# Designing a minibinder for a helical patch on a NUDIX domain

How can a small protein grip a surface that is partly greasy and partly acidic? The target, a NUDIX domain-containing protein from Actinomycetota, presents a mostly helical site where alanines, leucines and valines lie beside aspartates and glutamates. A binder has to cover the nonpolar area without leaving the nearby charges and backbone groups short of partners.

Target sequence: MAGSRETDGNKEQAADGARSEVRAAGGVISRGAGTDLELVIVHRPRYDDWTFPKGKAESGETDEQTAHREVLEETGFDCELGEELPSVTYRDHKNRSKIVRYWEMTIRSGVFEANDEVDILEWVSAAEAGERLTYDHDVDVLSAFLTLVSER

Starting binder, 71 residues: MNLFYKILAIILKDPELRKKFRKSLRSVRKEGVSRYMFPFDFKYKDKYYKLILEKYKNKLIPIIVKDEKKR

Predicted complex (target, then binder):
Amino acid sequence: MAGSRETDGNKEQAADGARSEVRAAGGVISRGAGTDLELVIVHRPRYDDWTFPKGKAESGETDEQTAHREVLEETGFDCELGEELPSVTYRDHKNRSKIVRYWEMTIRSGVFEANDEVDILEWVSAAEAGERLTYDHDVDVLSAFLTLVSER
Amino acid sequence: MNLFYKILAIILKDPELRKKFRKSLRSVRKEGVSRYMFPFDFKYKDKYYKLILEKYKNKLIPIIVKDEKKR
């Protein structure tokens, strides 16, 4: 099943979500400015989807550390974190309530190599990201990122 | 360019505008046209704007232009 796995919370899931919320963090990696602005989107073969790089927090990590580590693991990029973007909450593919914090990111170093989590990484324009991201909650993050860019 | 990203953010935040935008962009990509004007206008601060997609070096670049006819 590629595509949307988002579900509404109900009374049972809301209660479970409050008791078992999954914490995750990731980033919107960008380069360039103006008409040359590009963002990273990644393809996950397990779900056949396009999304921003992110992953689950590990014990003892701050969310910033989680974001940096997961982006590095998935993309090969060692990134500098910039401004925090609004978080999103949704049901993951295992129907657990998940909160994901996102940061703007720029690359300090690294090179992408396909791996078990991510097989394709693409640099795309903002418009292309808006068209190609699989999930509405990722497009919400993109909209927030563009709002910040537009205010600078 | 600030206005361009501001309008794009607004499009992507609104579910109905998001849907129309995505449908239009997929159509333009499949047809391979070099330039396409979206079939809707945006009102921002009492002025109207058109969104155009233009192909440049294998990228689709969205461009915002003021709609002179709706001042």

All structures and binding outcomes here are computed from models of the interface, not measured.

In the starting design, binder helix 1 lays Y5, L8, A9 and L12 along a largely nonpolar stretch that includes target A126, V139, L142, L146 and V149. Binder helix 2 directs R18 and R22 toward target D136, and R26 and R29 toward target E131. Each round makes its substitutions in the running best, initially this design, and is judged against it. Substitutions always refer to the binder.

## The serine rim and the aspartate pair

Q: Round 1. True or false: the K6L/K50I variant is predicted to outperform the running best in binding the target.

A: False, the two are predicted to roughly tie, and the starting design stays. Binder K6 in helix 1 rests against target S150, whereas leucine only grazes it. Binder M1 gains contact with S150 and binder N2 forms a backbone hydrogen bond to it, which may compensate. Position 50, in strand 3, has no lasting target contact as lysine or isoleucine.

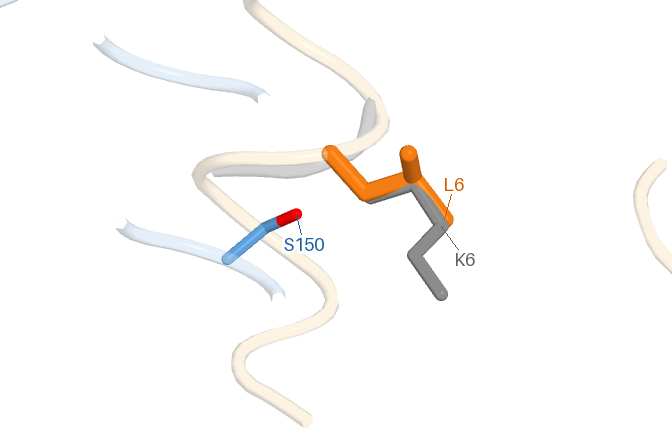
K6L beside target S150, with the old side chain gray, the new one orange and target residues blue. The close-ups each come from a single predicted structure, whose polar contacts are dashed; some don't hold up in repeat predictions, and the text doesn't count them.

Q: Round 2. Is the predicted effect of R18D/L60R on affinity positive, negative, or null?

A: Strongly negative, and the model finds no reliable binding arrangement. In the running best, R18 of helix 2 forms salt bridges with target D136 and D140, hydrogen bonds to the D136 backbone and leans on V139. Aspartate is much shorter and would bring negative charge toward these carboxylates. That is the likely cause, although L60R also alters a strand 4 residue that brushes target S125 and E128.

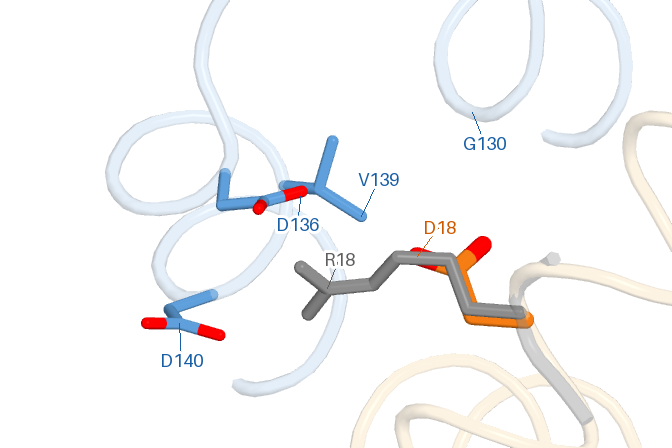
R18D, laid onto the earlier design's pose, with target D136, V139 and D140.

Q: Round 3. Up, down, or flat: predicted binding after K6H/R18E?

A: Far down, again without a trustworthy pose. Glutamate reaches farther than aspartate but would be similarly repelled by target D136 and D140. Histidine replaces the lysine lying on target S150. Since that lysine could be exchanged in round 1, suspicion falls mainly on the charge reversal at position 18.

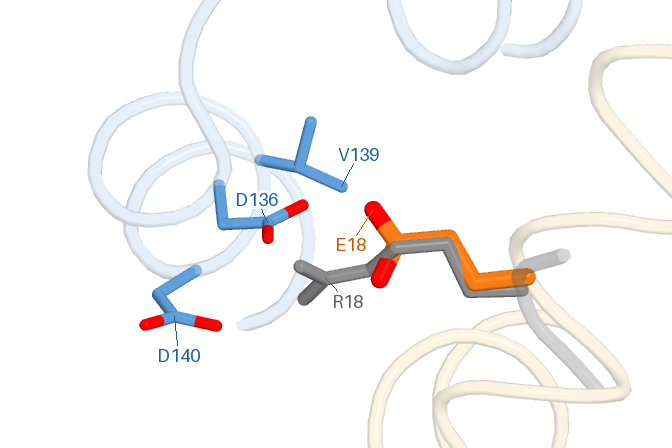
R18E, laid onto the earlier design's pose, with target D136, V139 and D140.

## The nonpolar stretch and the surface around target A127

Q: Round 4. Would A9L/F21S be expected to tighten or loosen the grip on the target?

A: Loosen it greatly, leaving the complex unresolved. Binder A9 sits against target L146 while its backbone hydrogen bonds to S143, so a larger side chain might push helix 1 away. Meanwhile, serine removes the helix 2 ring that covers target A127. Crowding at one spot and a gap at the other could both contribute.

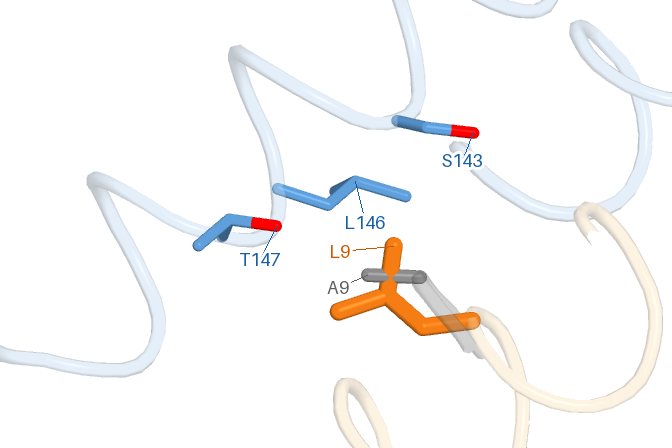
A9L with target S143, L146 and T147.

Q: Round 5. True or false: L8Y/L12N/K13Y/F21H is predicted to outperform the running best.

A: False, it is predicted to underperform badly, with no dependable placement on the target. Binder L8 nestles against target A126, A127 and L146, and binder L12 against G130, V139 and L142. Tyrosine may be too bulky for the first spot and asparagine too polar for the second. K13 only skims target S143, and F21 covers A127, but the effects of changing them cannot be separated from the rest.

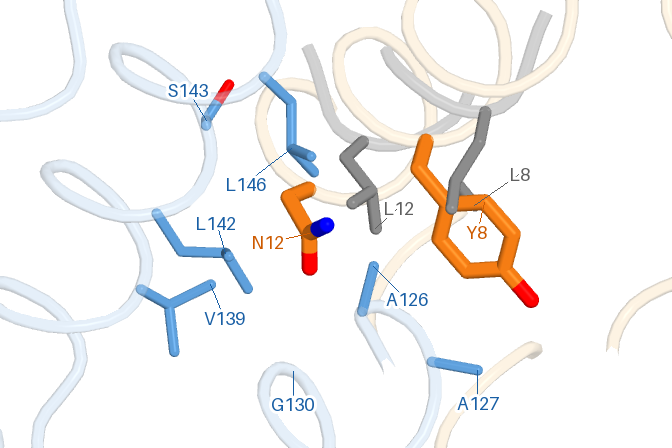
L12N and L8Y with target A126, A127, V139, L142 and L146.

Q: Round 6. Is the predicted effect of F21H/L25Y/F42V/P62L on affinity positive, negative, or null?

A: Positive, and this variant becomes the running best. H21 keeps the contact that phenylalanine made with target A127, adds a hydrogen bond to its backbone and reaches E131. At position 25, leucine touched only target E131, while tyrosine spreads across A127, E128 and E131. In strand 4, L62 settles against A127, which proline hardly reached. Position 42 in strand 2 stays off the interface.

Rings bearing polar groups plausibly suit this mix of alanine, exposed backbone and glutamate, though no single substitution can take the credit. The gain comes even as binder R22 loses its hydrogen bonds to the backbone of target G130 and L133. F21H also appeared in round 5, so the companion substitutions probably drove that loss.

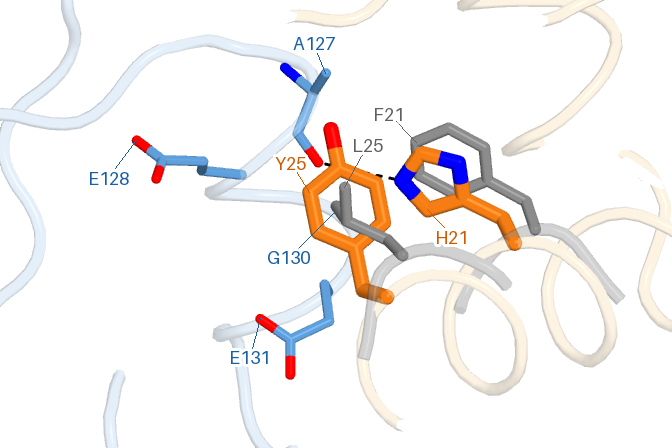
L25Y and F21H with target A127, E128, G130 and E131.

## The target-facing sides of both helices

Q: Round 7. Up, down, or flat: predicted binding after N2L/K13Y/R22W/Y25R?

A: Sharply down, and the model cannot place the binder with confidence. R22W gives up a salt bridge with target D136, and Y25R removes the ring lying over target A127, E128 and E131. Arginine might seem a natural partner for those glutamates, but this combination does not benefit. The variant also changes N2, a loop residue against target S150, and the marginal K13, so the cause remains uncertain.

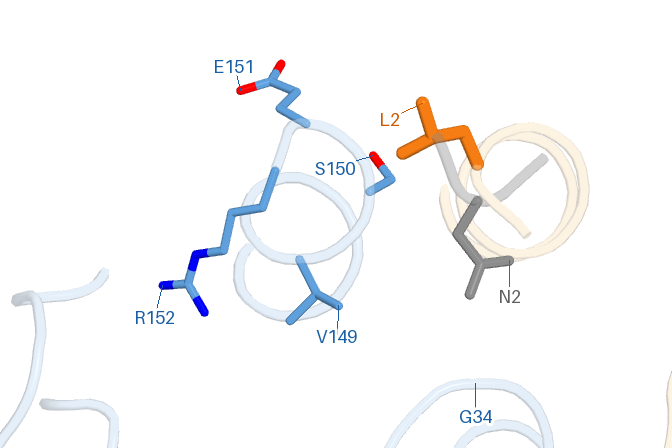
N2L with target G34, V149 and S150.

Q: Round 8. Would Y5F/L8I/L12Y/R22V be expected to tighten or loosen the grip?

A: Loosen it severely, with no credible pose remaining. Binder Y5 hydrogen bonds to the backbone of target G34 and lies against L37, L146, V149 and S150. Phenylalanine keeps the ring but lacks the hydroxyl. L8I moves a branch closer to the helix backbone, L12Y puts a large ring where leucine fits against target V139 and L142, and R22V forfeits the salt bridge to D136. Being nonpolar is probably not enough here, since shape and polar partners count too.

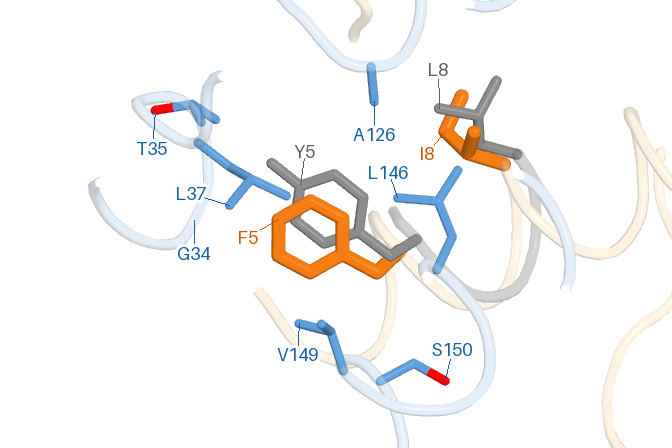
Y5F and L8I with target G34, L37, A126, L146 and V149.

Q: Round 9. True or false: K6E/L12M/R18N/L62F is predicted to outperform the running best.

A: False, it is predicted to fall far short, and its position on the target is uncertain. Asparagine at 18 is neutral, so it avoids repulsion but cannot form salt bridges with target D136 and D140. The other substitutions put an acid beside target S150, a flexible methionine by V139 and L142, and a bulkier group at A127. Losing R18 is a plausible cause among several.

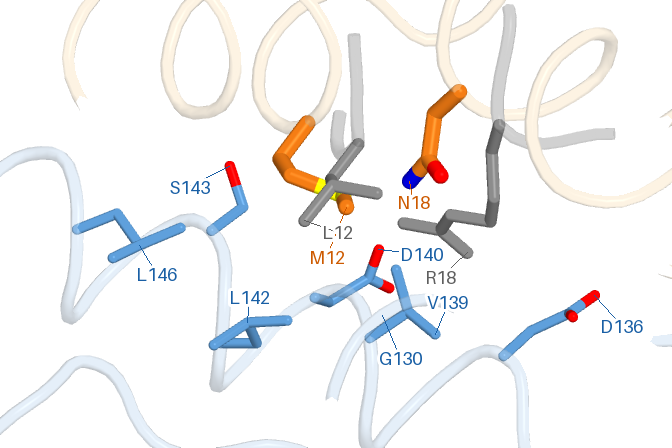
L12M and R18N with target D136, V139, D140 and L142.

Q: Round 10. Is the predicted effect of K6N/A9L on affinity positive, negative, or null?

A: Negative, though the binder still has a defined pose. L9 touches target S143, L146 and T147, but the backbone hydrogen bond that A9 made to S143 disappears, and binder L12 loses contact with target G130. N6 scarcely reaches target S150. Binder K13 and R22 gain contacts, while binder R29 ends up near the like-charged target R132. The larger residue at 9 may be nudging helix 1 out of its seat. Because A9L permits a pose here, F21S probably contributed to round 4's larger loss.

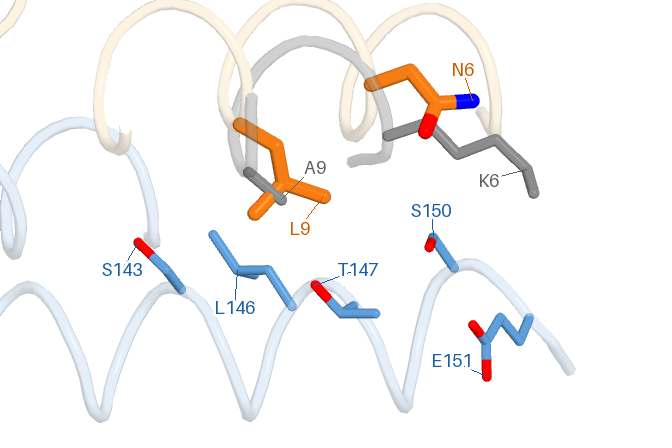
A9L and K6N with target S143, L146, T147 and S150.

## The scaffold and the helix 1 contacts

Q: Round 11. Up, down, or flat: predicted binding after L17A/K47E?

A: Down by a wide margin. Neither position 17 in helix 2 nor position 47 in strand 3 holds a target contact, before or after. Binder H21 loses touch with target E131, while R22 regains its hydrogen bonds to the backbone of target G130 and L133. These shifts hardly explain so large a drop. Alanine may weaken the binder's internal packing, or the added negative charge may disfavor an acidic site.

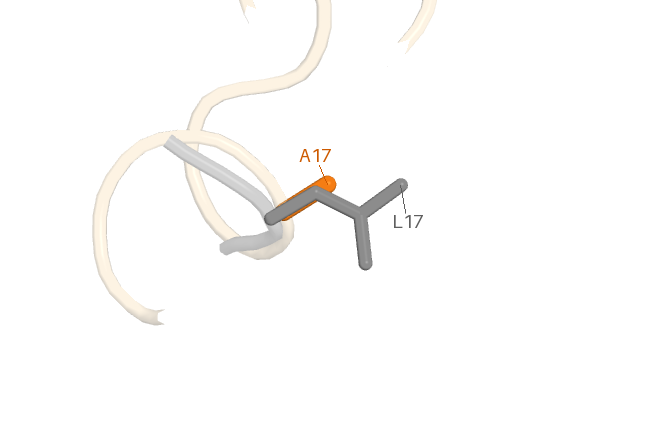
L17A, with no target residue close enough to be drawn.

Q: Round 12. Would K6F/L8F/A9L/L62F be expected to tighten or loosen the grip?

A: Loosen it markedly, and no convincing complex emerges. Every substitution adds bulk at a contact: position 6 at target S150, positions 8 and 9 around L146, and positions 8 and 62 at A127. Crowding is a reasonable inference, especially as A9L has already appeared in other weakened variants.

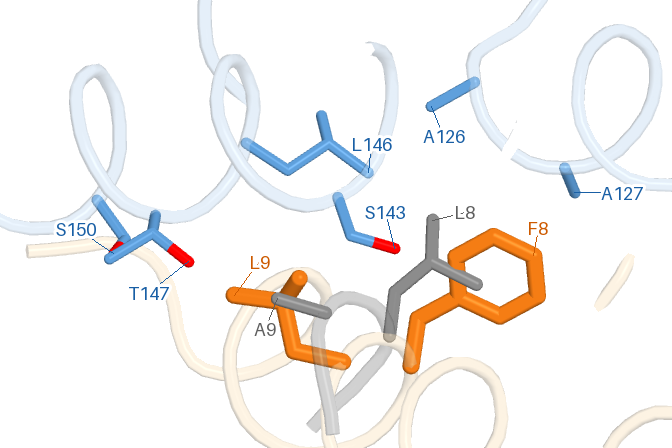
L8F and A9L with target A126, A127, S143 and L146.

Q: Round 13. True or false: K6F/I11V is predicted to outperform the running best.

A: True, it is predicted to bind better and becomes the running best. F6 lies against target S150 as lysine did, perhaps offering a broader, more rigid surface. Position 11 in helix 1 has no lasting target contact either way. Binder N2 gains a backbone hydrogen bond with S150, and binder H21 now also touches target G130. The N2 bond appeared in round 1 without a gain, so it is unlikely to be the whole explanation. The two substitutions share the credit, and K6F alone seems an unlikely cause of round 12's loss.

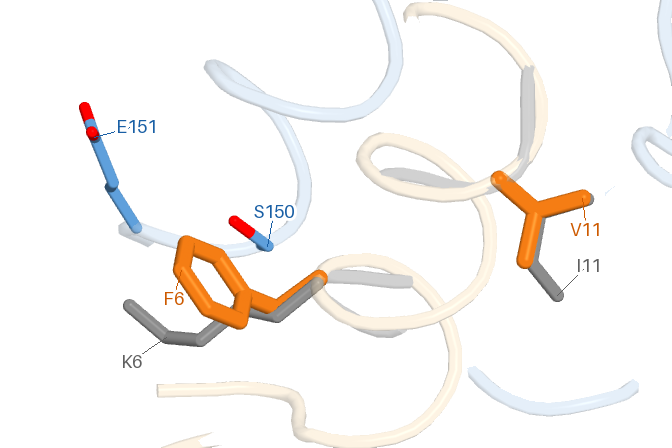
K6F and I11V, with target S150 and E151.

## The polar anchors and their supporting strands

Q: Round 14. Is the predicted effect of N2T/Y5H/Y25W/R29N on affinity positive, negative, or null?

A: Heavily negative, with the binding arrangement left in doubt. Histidine is shorter and more polar than Y5, and may neither reach the target G34 backbone nor cover L37, L146 and V149 as well. R29N removes a salt bridge to target E131, and Y25W enlarges the ring that now rests on that same glutamate. N2 bonds to target S150 through its backbone, which threonine could in principle still do. The individual costs are unknown.

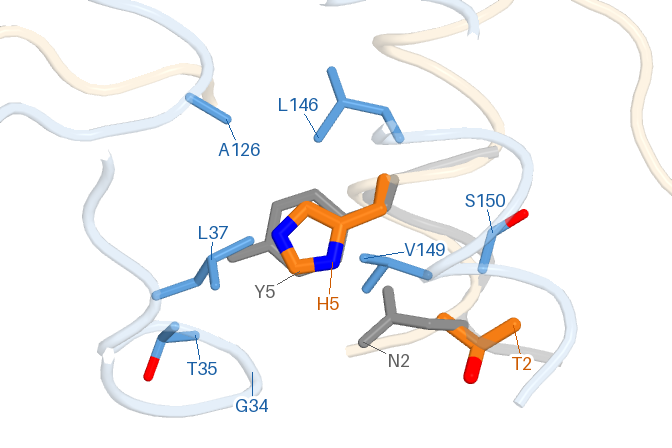
Y5H and N2T with target G34, L37, L146, V149 and S150.

Q: Round 15. Up, down, or flat: predicted binding after R18Q/R22L?

A: Steeply down, and the model settles on no firm pose. Binder R18 pairs with target D136 and D140, and R22 with D136. Glutamine can still donate hydrogen bonds, but neither it nor leucine carries a charge. Together with the earlier changes at 18, this suggests that the aspartates need a positive partner.

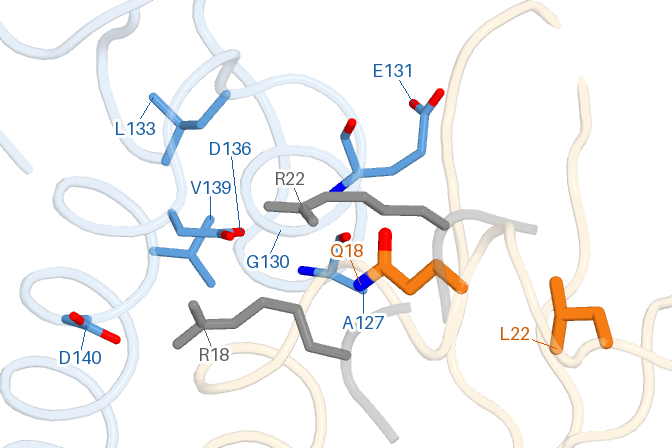
R18Q and R22L, laid onto the earlier design's pose, with target D136, V139 and D140.

Q: Round 16. Would K13N/Y56E be expected to tighten or loosen the grip?

A: Loosen it considerably. Position 13 only brushes target S143 as lysine or asparagine, and position 56 in strand 3 stays clear of the target. Binder H21 loses contact with target G130 and E131, although R22 recovers its bonds to the target backbone and R26 touches E131. The direct contacts give little explanation. Replacing an aromatic residue with an acid may disturb the fold, and both substitutions make the binder less positive.

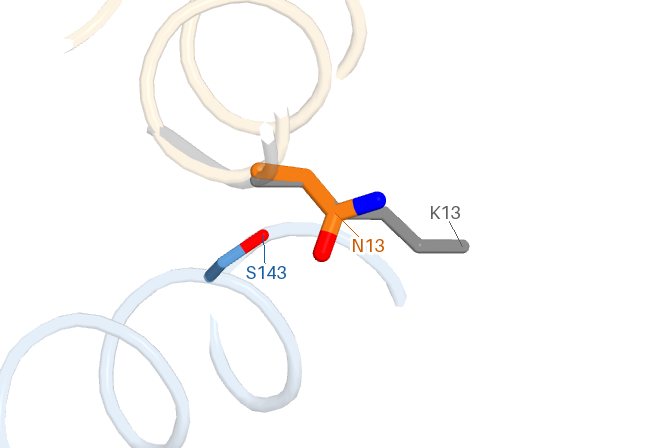
K13N with target S143.

Q: Round 17. True or false: M37E/L60A is predicted to outperform the running best.

A: False, it is predicted to underperform. Neither position 37 in strand 1 nor position 60 in strand 4 makes a lasting target contact in either design. Binder H21 again slips off target E131. Binder R26 and R29 pick up contacts with target E131 and E128 respectively, but R29 also approaches the positive target R132. Losing nonpolar side chains from the strands may shift helix 2 indirectly.

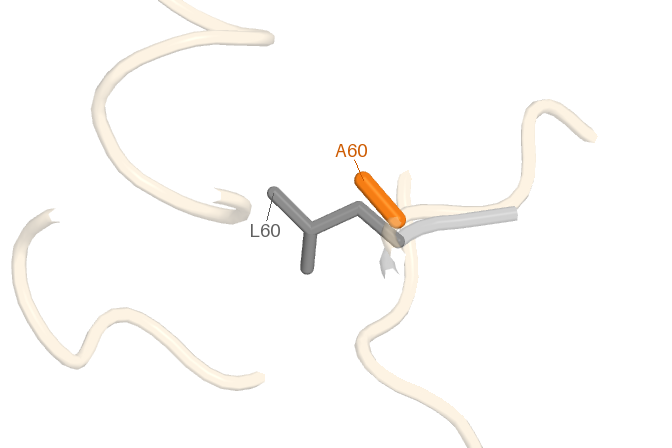
L60A, with no target residue near enough to be drawn.

Q: Round 18. Is the predicted effect of K13E/Y25M/L62V/I63R on affinity positive, negative, or null?

A: Very negative. M25 touches target A127, E128 and E131, where Y25 was touching only E131. V62 keeps the contact with A127, E13 still skims target S143, and position 63 in strand 4 remains off the interface. Binder R22 and R26 gain contacts, but H21 loses target G130 and E131. A wider spread of contacts does not ensure a better prediction. The lost ring, the new acid or an arginine unsettling the strand could each be responsible.

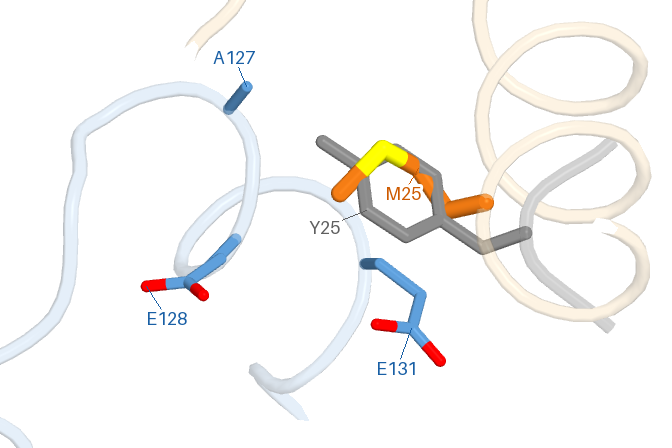
Y25M with target A127, E128 and E131.

## What the target wants from a binder

The overall best is the round 13 design, which carries K6F/I11V/F21H/L25Y/F42V/P62L. It has a confidently modelled interface and is predicted to bind far better than the start.

Final sequence: MNLFYFILAIVLKDPELRKKHRKSYRSVRKEGVSRYMFPFDVKYKDKYYKLILEKYKNKLILIIVKDEKKR

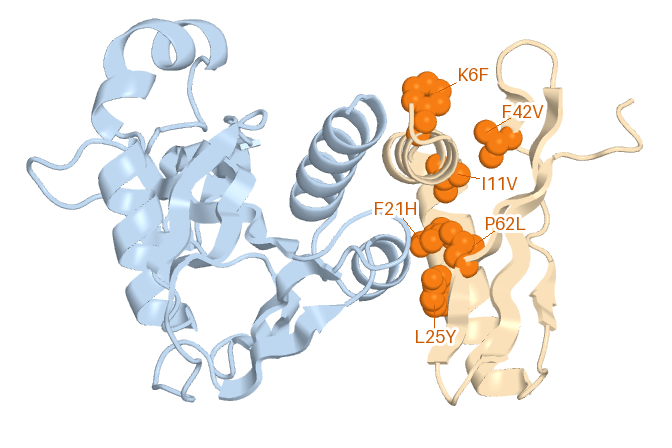
The final complex, with the target pale blue, the binder pale orange and side chains that differ from the start as orange spheres.

Along binder helix 1, the predictions favor a close nonpolar fit: tyrosine at 5 to reach the target G34 backbone, leucines at 8 and 12, and a small alanine at 9 beside target S143 and L146. Position 6, by target S150, is more tolerant, and phenylalanine there accompanies a gain.

Along helix 2, they favor arginine at 18 for target D136 and D140, backed by R22 at D136 and R29 at E131. Around target A127 and E131, they favor the polar rings H21 and Y25 together with L62 from strand 4. Most of these preferences are inferred from substitutions made in groups.

The predictions disfavor removing or reversing the charge at 18 and adding bulk at 8, 9 or 12. They also urge caution outside the direct contacts. Every variant that introduces an acid is predicted to bind less well, and several that trade away nonpolar scaffold residues also lose the contact between binder H21 and target E131.